User: The target is a glutaredoxin from Chloropicon. The site combines an acidic helical surface with nonpolar side chains and a neighboring strand, so a binder has to cover greasy patches while accommodating the charges beside them. How does this nanobody approach it?

Target: MPPKVILYTSSVSFGASTRGHTSNMKHILDSKGVKYEEVDLATNRERADEMVKVSGGERKLPQLHVDEKSYGGWDSVQELEDCGELSKILQV

Starting nanobody: QVQLVESGGGLVQTGGSLRLSCAASGRTSSLKVSGWFRQAPGKEREFVSSIYFKLDLTFYANSVKGRFTISRDNAKNTVYLQMNSLKAEDTAVYYCAAGSSLSAVKRGRRGENYWGQGTQVTVSS

Model: All structures here are computed, so every effect on binding is a prediction rather than a measurement. Numbering runs sequentially along each chain, not by an antibody scheme.

In the binder's CDR2 loop, Tyr52 hydrogen-bonds to target Ser76, while Leu55, Leu57 and Phe59 cover a patch around target Tyr71 and Leu80. In CDR3, Leu102, Ser103 and Lys106 meet the target between Glu79 and Glu85. This design is the template until a mutant surpasses it.

User: What does L102R with K106R do?

Model: It is computed to be strongly unfavorable. Binder Leu102 rests against target Glu79 and Cys83, and binder Lys106 forms a salt bridge with target Glu85. Arginine might seem suited to these acids, but the mutant has no reliable pose to interpret.

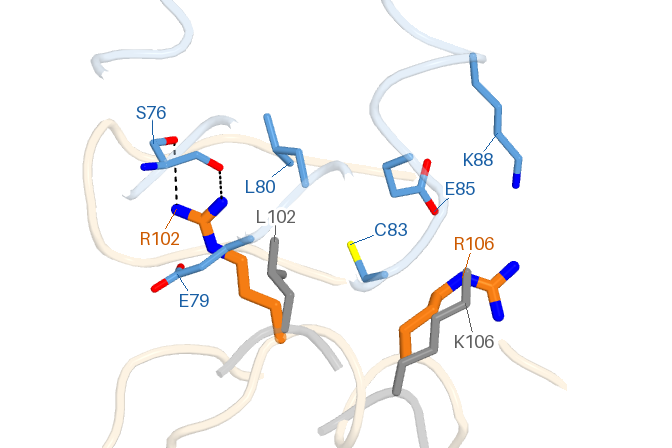
L102R and K106R near target Glu79, Cys83 and Glu85, with old side chains gray, new ones orange and target residues blue. These views use one predicted model apiece and draw its polar contacts as dashes; the discussion ignores those that don't recur across predictions.

User: And Y52L with L102Y?

Model: The modelled interface deteriorates sharply. Leucine cannot make Tyr52's hydrogen bond to target Ser76, and tyrosine may be too bulky beside target Cys83, though the binder's placement is uncertain.

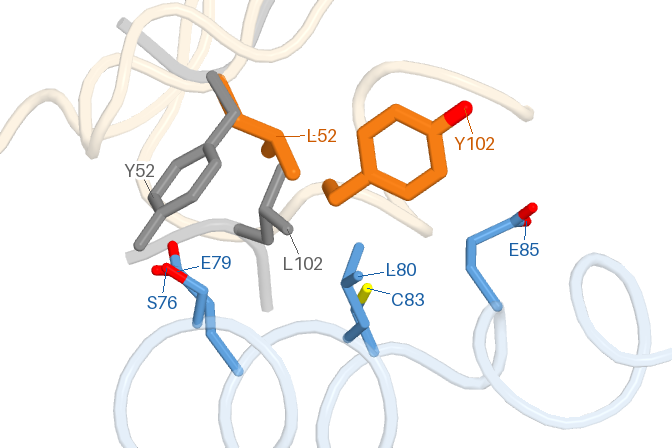
L102Y and Y52L near target Ser76, Glu79 and Cys83.

User: What about Y52H with L55Q?

Model: This pair is predicted to weaken binding greatly. Histidine has less reach toward target Ser76, and glutamine puts a polar amide where leucine covers target Tyr71 and Gly72. Without a dependable pose, both explanations are tentative.

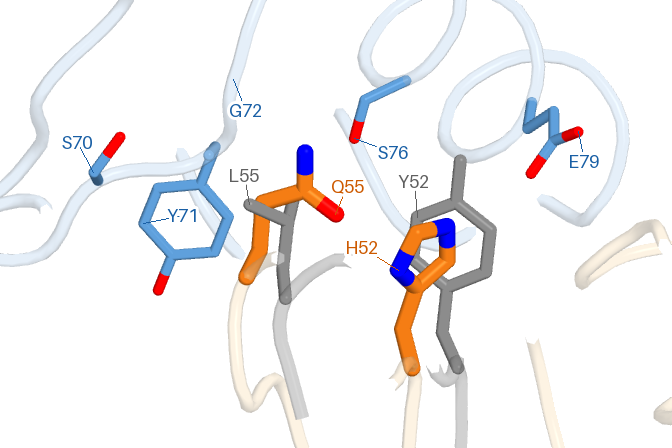
L55Q and Y52H near target Tyr71, Gly72 and Ser76.

User: How does S29F with K54R fare?

Model: It is computed to be unfavorable. Binder position 29, in CDR1, has no lasting contact either way. Binder Lys54 only grazes target Ser76, whereas arginine pairs with target Glu58 but also approaches target Lys60, whose like charge may offset the gain.

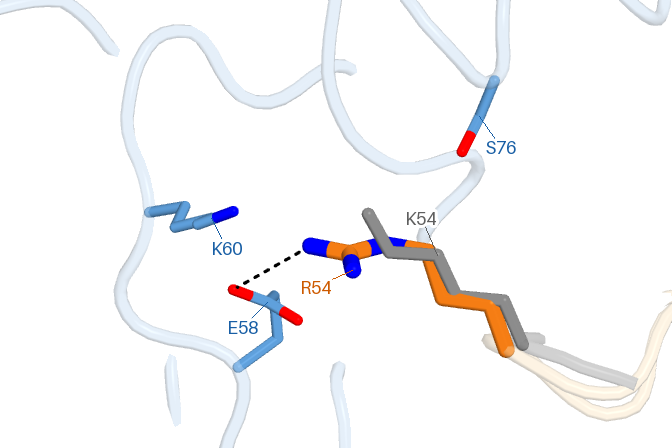
K54R near target Glu58, Lys60 and Ser76.

User: L55F with S101A?

Model: The modelled interface deteriorates markedly. Phenylalanine extends the packing to target Glu58 and Ser70, while binder position 101 still just brushes target Glu79. Binder Lys54 gains a salt bridge, but binder Tyr52 and Lys106 lose their hydrogen bonds to target Ser76 and the Cys83 backbone. Broader coverage may come at their expense.

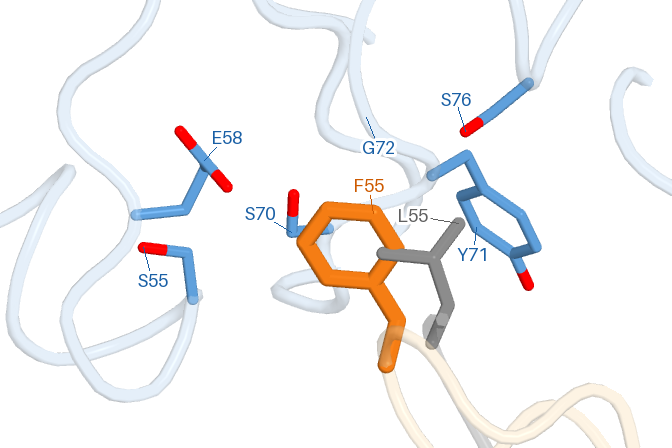
L55F near target Glu58, Ser70, Tyr71 and Gly72.

User: What happens with S101Y and L102R?

Model: Binding is predicted to weaken severely, and no trustworthy pose emerges. Both substitutions add bulk near target Glu79, and arginine replaces a nonpolar contact with target Cys83, so crowding or misplaced charge could be responsible.

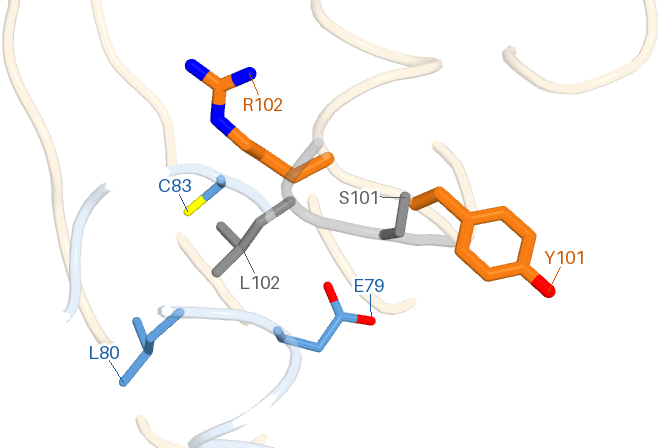
L102R and S101Y laid onto the template's pose, near target Glu79, Leu80 and Cys83.

User: And S100G with L102V?

Model: That is computed to be highly unfavorable, with the pose unresolved. Binder Ser100 hardly reaches target Glu79, but glycine could loosen CDR3, and the shorter valine may not reproduce leucine's fit against target Cys83.

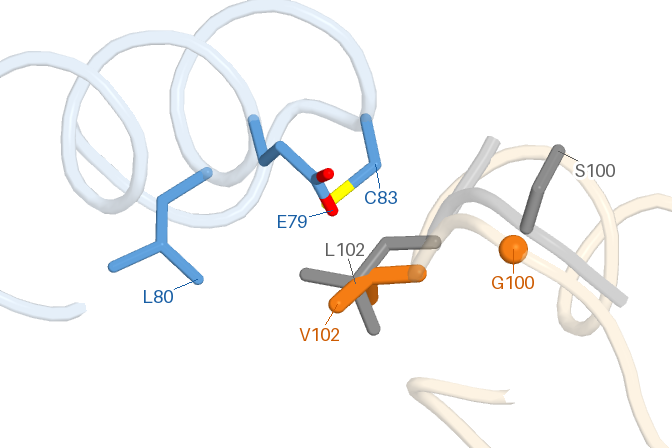
L102V and S100G near target Glu79, Leu80 and Cys83.

User: How about Y52R with L57R?

Model: The modelled interface deteriorates badly, leaving no credible pose. Binder Leu57 lies against target Lys69, Tyr71 and Leu80, plausibly a poor home for positive charge, and the tyrosine facing target Ser76 is gone too.

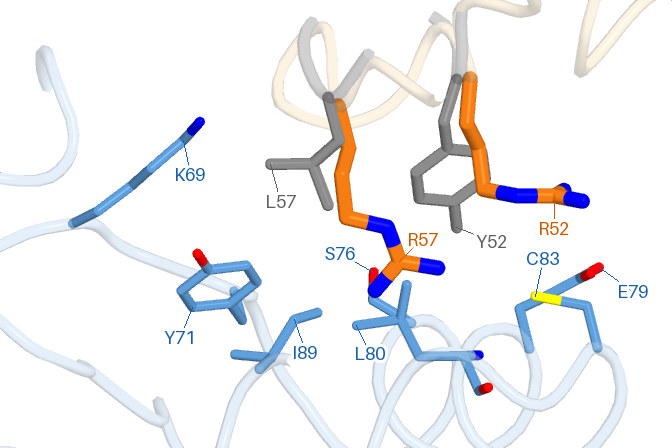
L57R and Y52R laid onto the template's pose, near target Lys69, Tyr71, Ser76 and Leu80.

User: Y52F with L55R?

Model: This is predicted to weaken binding substantially. It removes the hydroxyl that bonds to target Ser76 and puts a charge where leucine meets target Tyr71. The geometry is too uncertain to say which matters.

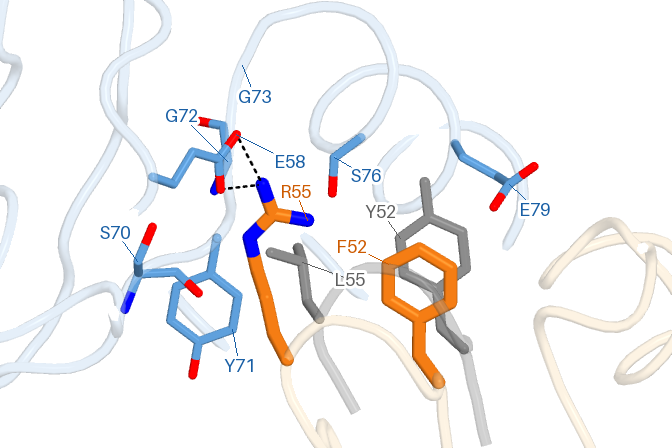
L55R and Y52F near target Glu58, Tyr71 and Ser76.

User: What does S100A with G111E do?

Model: It is computed to be about neutral, so the template stays. In CDR3, position 100 still skims target Glu79, and position 111 makes no persistent contact. Binder Tyr52 gains packing against target Glu79 without evident benefit.

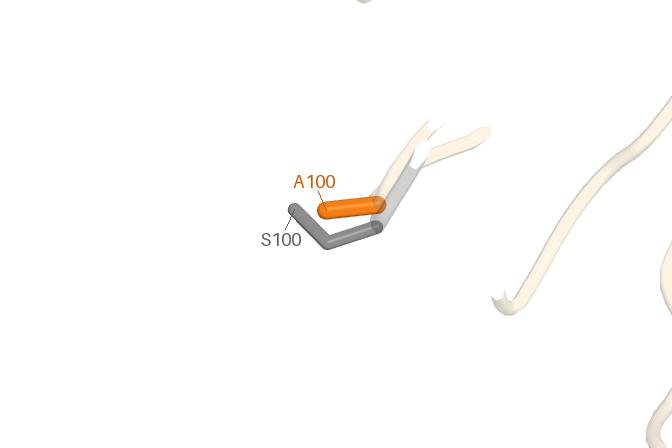
S100A, with no target residue close enough to draw.

User: And L102K with K106N?

Model: The pair is computed to be very unfavorable, and the binder cannot be placed with confidence. Lysine brings charge to leucine's contact with target Cys83, while the shorter, neutral asparagine cannot keep the salt bridge to target Glu85.

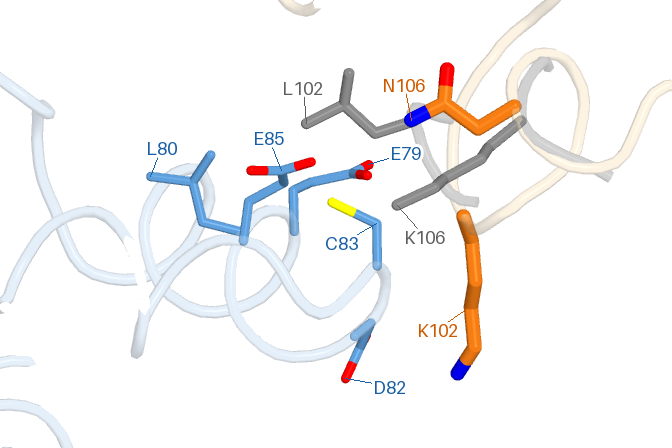
L102K and K106N laid onto the template's pose, near target Glu79, Cys83 and Glu85.

User: What about L55Y with L57I?

Model: The modelled interface deteriorates. Binder Tyr55 spreads onto target Ser70 and Ser76, and both it and binder Asp56 gain backbone hydrogen bonds to target Lys69. However, isoleucine gives up packing on that lysine, and binder Tyr52 loses its bond to target Ser76. Those losses may outweigh the additions.

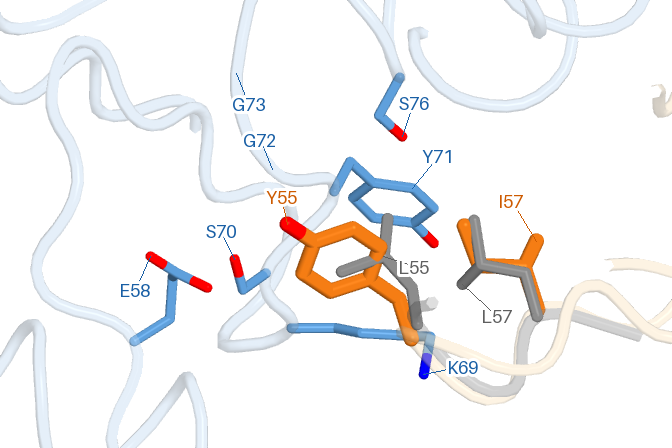
L55Y and L57I near target Lys69, Ser70, Tyr71 and Ser76.

User: Y52I with S101N?

Model: Binding is predicted to weaken sharply. Neither new residue keeps steady contact, so the hydrogen bond to target Ser76 disappears. The binder shifts, its Leu57 leaving target Leu80 and its Lys106 losing the bond to target Cys83. Tyr52 may therefore help position both loops.

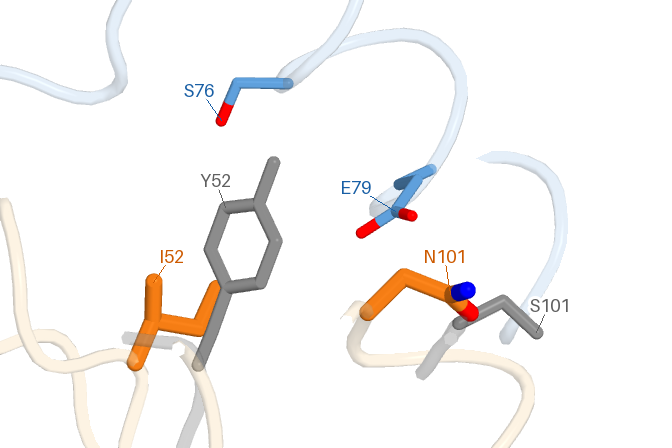
Y52I and S101N near target Ser76 and Glu79.

User: How does S100A with S103A fare?

Model: It is computed to be favorable and becomes the template. Binder Ser103 hydrogen-bonds to the backbone of target Asp82, whereas alanine nestles against Asp82 and Cys83. Binder Ala100 stays peripheral, Tyr52 gains packing on target Glu79, and binder Lys54 pairs with target Asp75. A methyl group may suit position 103 better than a hydroxyl that must shed water, but neither substitution appears alone.

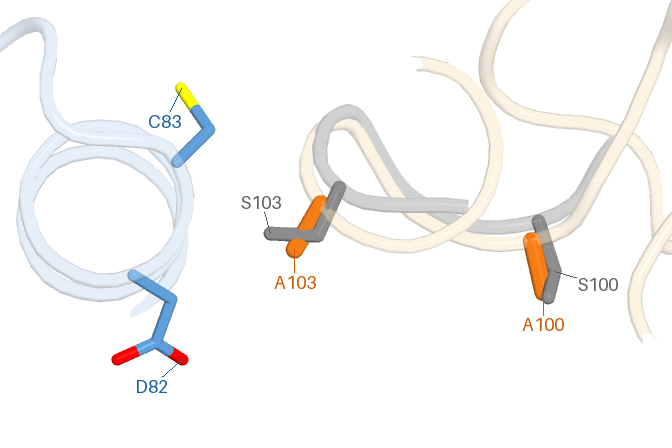
S103A and S100A with target Asp82 and Cys83.

User: And V33A with T58P?

Model: The modelled interface improves, making this mutant the template. Neither binder position, 33 in CDR1 or 58 in CDR2, steadily touches the target before or after. Elsewhere, binder Lys32 gains a salt bridge to target Glu79, and binder Leu55 and Lys106 gain packing on target Ser76 and Glu85, respectively. Binder Leu57 and Phe59 leave target Leu80, and Leu102 stops packing against target Glu79. The loops may settle differently, but the contacts do not establish why this helps.

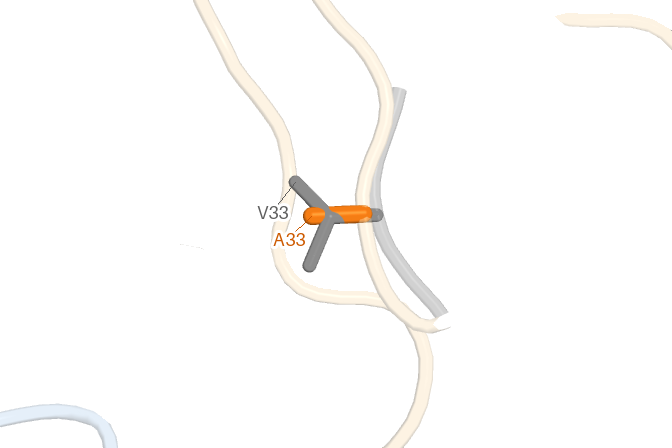
V33A, with no target residue close enough to draw.

User: What does Y52W with L57I do?

Model: It is computed to be strongly unfavorable. Isoleucine keeps contact with target Tyr71, while tryptophan reaches target Leu80 and hydrogen-bonds to Glu79 instead of Ser76. Binder Lys54 picks up a bond to that serine, but binder Lys32 loses its salt bridge and Lys106 nears the like-charged target Lys88. The larger ring may disturb its surroundings.

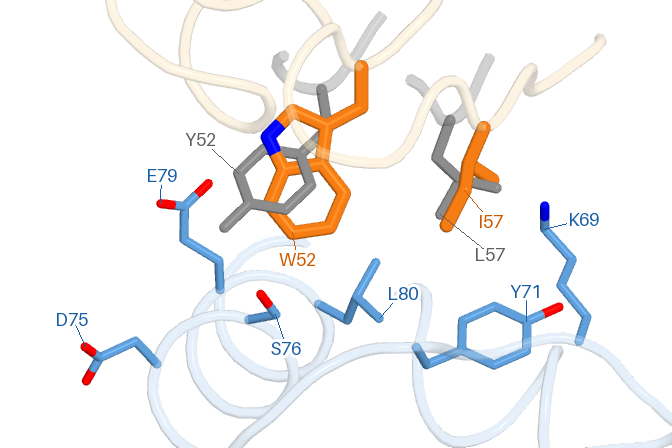
Y52W and L57I near target Tyr71, Ser76, Glu79 and Leu80.

User: Y52F with L55M?

Model: This is predicted to weaken binding greatly. Phenylalanine still lies against target Ser76 and Glu79 but lacks the hydrogen bond. Methionine keeps target Tyr71 and trades Ser76 for Glu58 and Ser70. New contacts from binder Lys54 and Leu57 do not compensate. The missing hydroxyl is a plausible cause, though methionine may contribute.

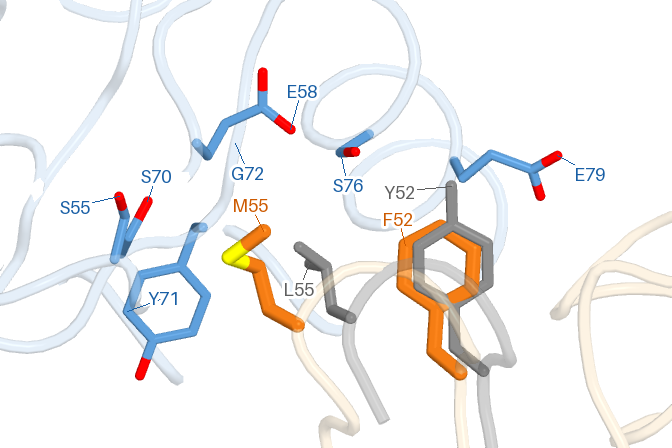
L55M and Y52F near target Glu58, Tyr71, Ser76 and Glu79.

User: Which design is best overall?

Model: The template carrying V33A, T58P, S100A and S103A. Its interface is confidently modelled and computed to be far more favorable than the starting one.

Final nanobody: QVQLVESGGGLVQTGGSLRLSCAASGRTSSLKASGWFRQAPGKEREFVSSIYFKLDLPFYANSVKGRFTISRDNAKNTVYLQMNSLKAEDTAVYYCAAGASLAAVKRGRRGENYWGQGTQVTVSS

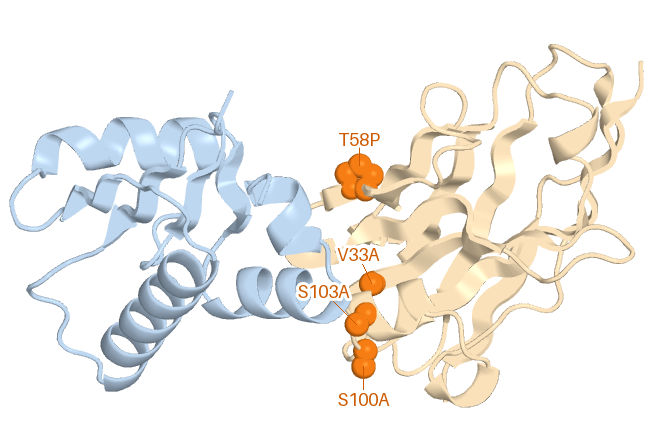
The final complex, with the target pale blue, the binder pale orange and side chains that differ from the start as orange spheres.

User: What does this target want from a binder?

Model: The predictions favor tyrosine at binder position 52, with its ring against target Ser76 and Glu79 and its hydroxyl bonded to the serine. They favor nonpolar side chains around it: binder Leu55 and Leu57 on target Tyr71, Phe59 on target Glu85, and Leu102 and the small Ala103 on target Cys83. Binder Lys32, Lys54 and Lys106 supply positive charge for target Glu79, Asp75 and Glu85, respectively. Binder Ala33, Pro58 and Ala100 accompany this arrangement with little or no contact.

Because the substitutions come in pairs, individual preferences remain inferences. Still, the predictions argue against replacing binder Tyr52 or Leu102, putting aromatic rings at position 55, or swapping the contacting leucines for charged residues simply because the target surface is acidic.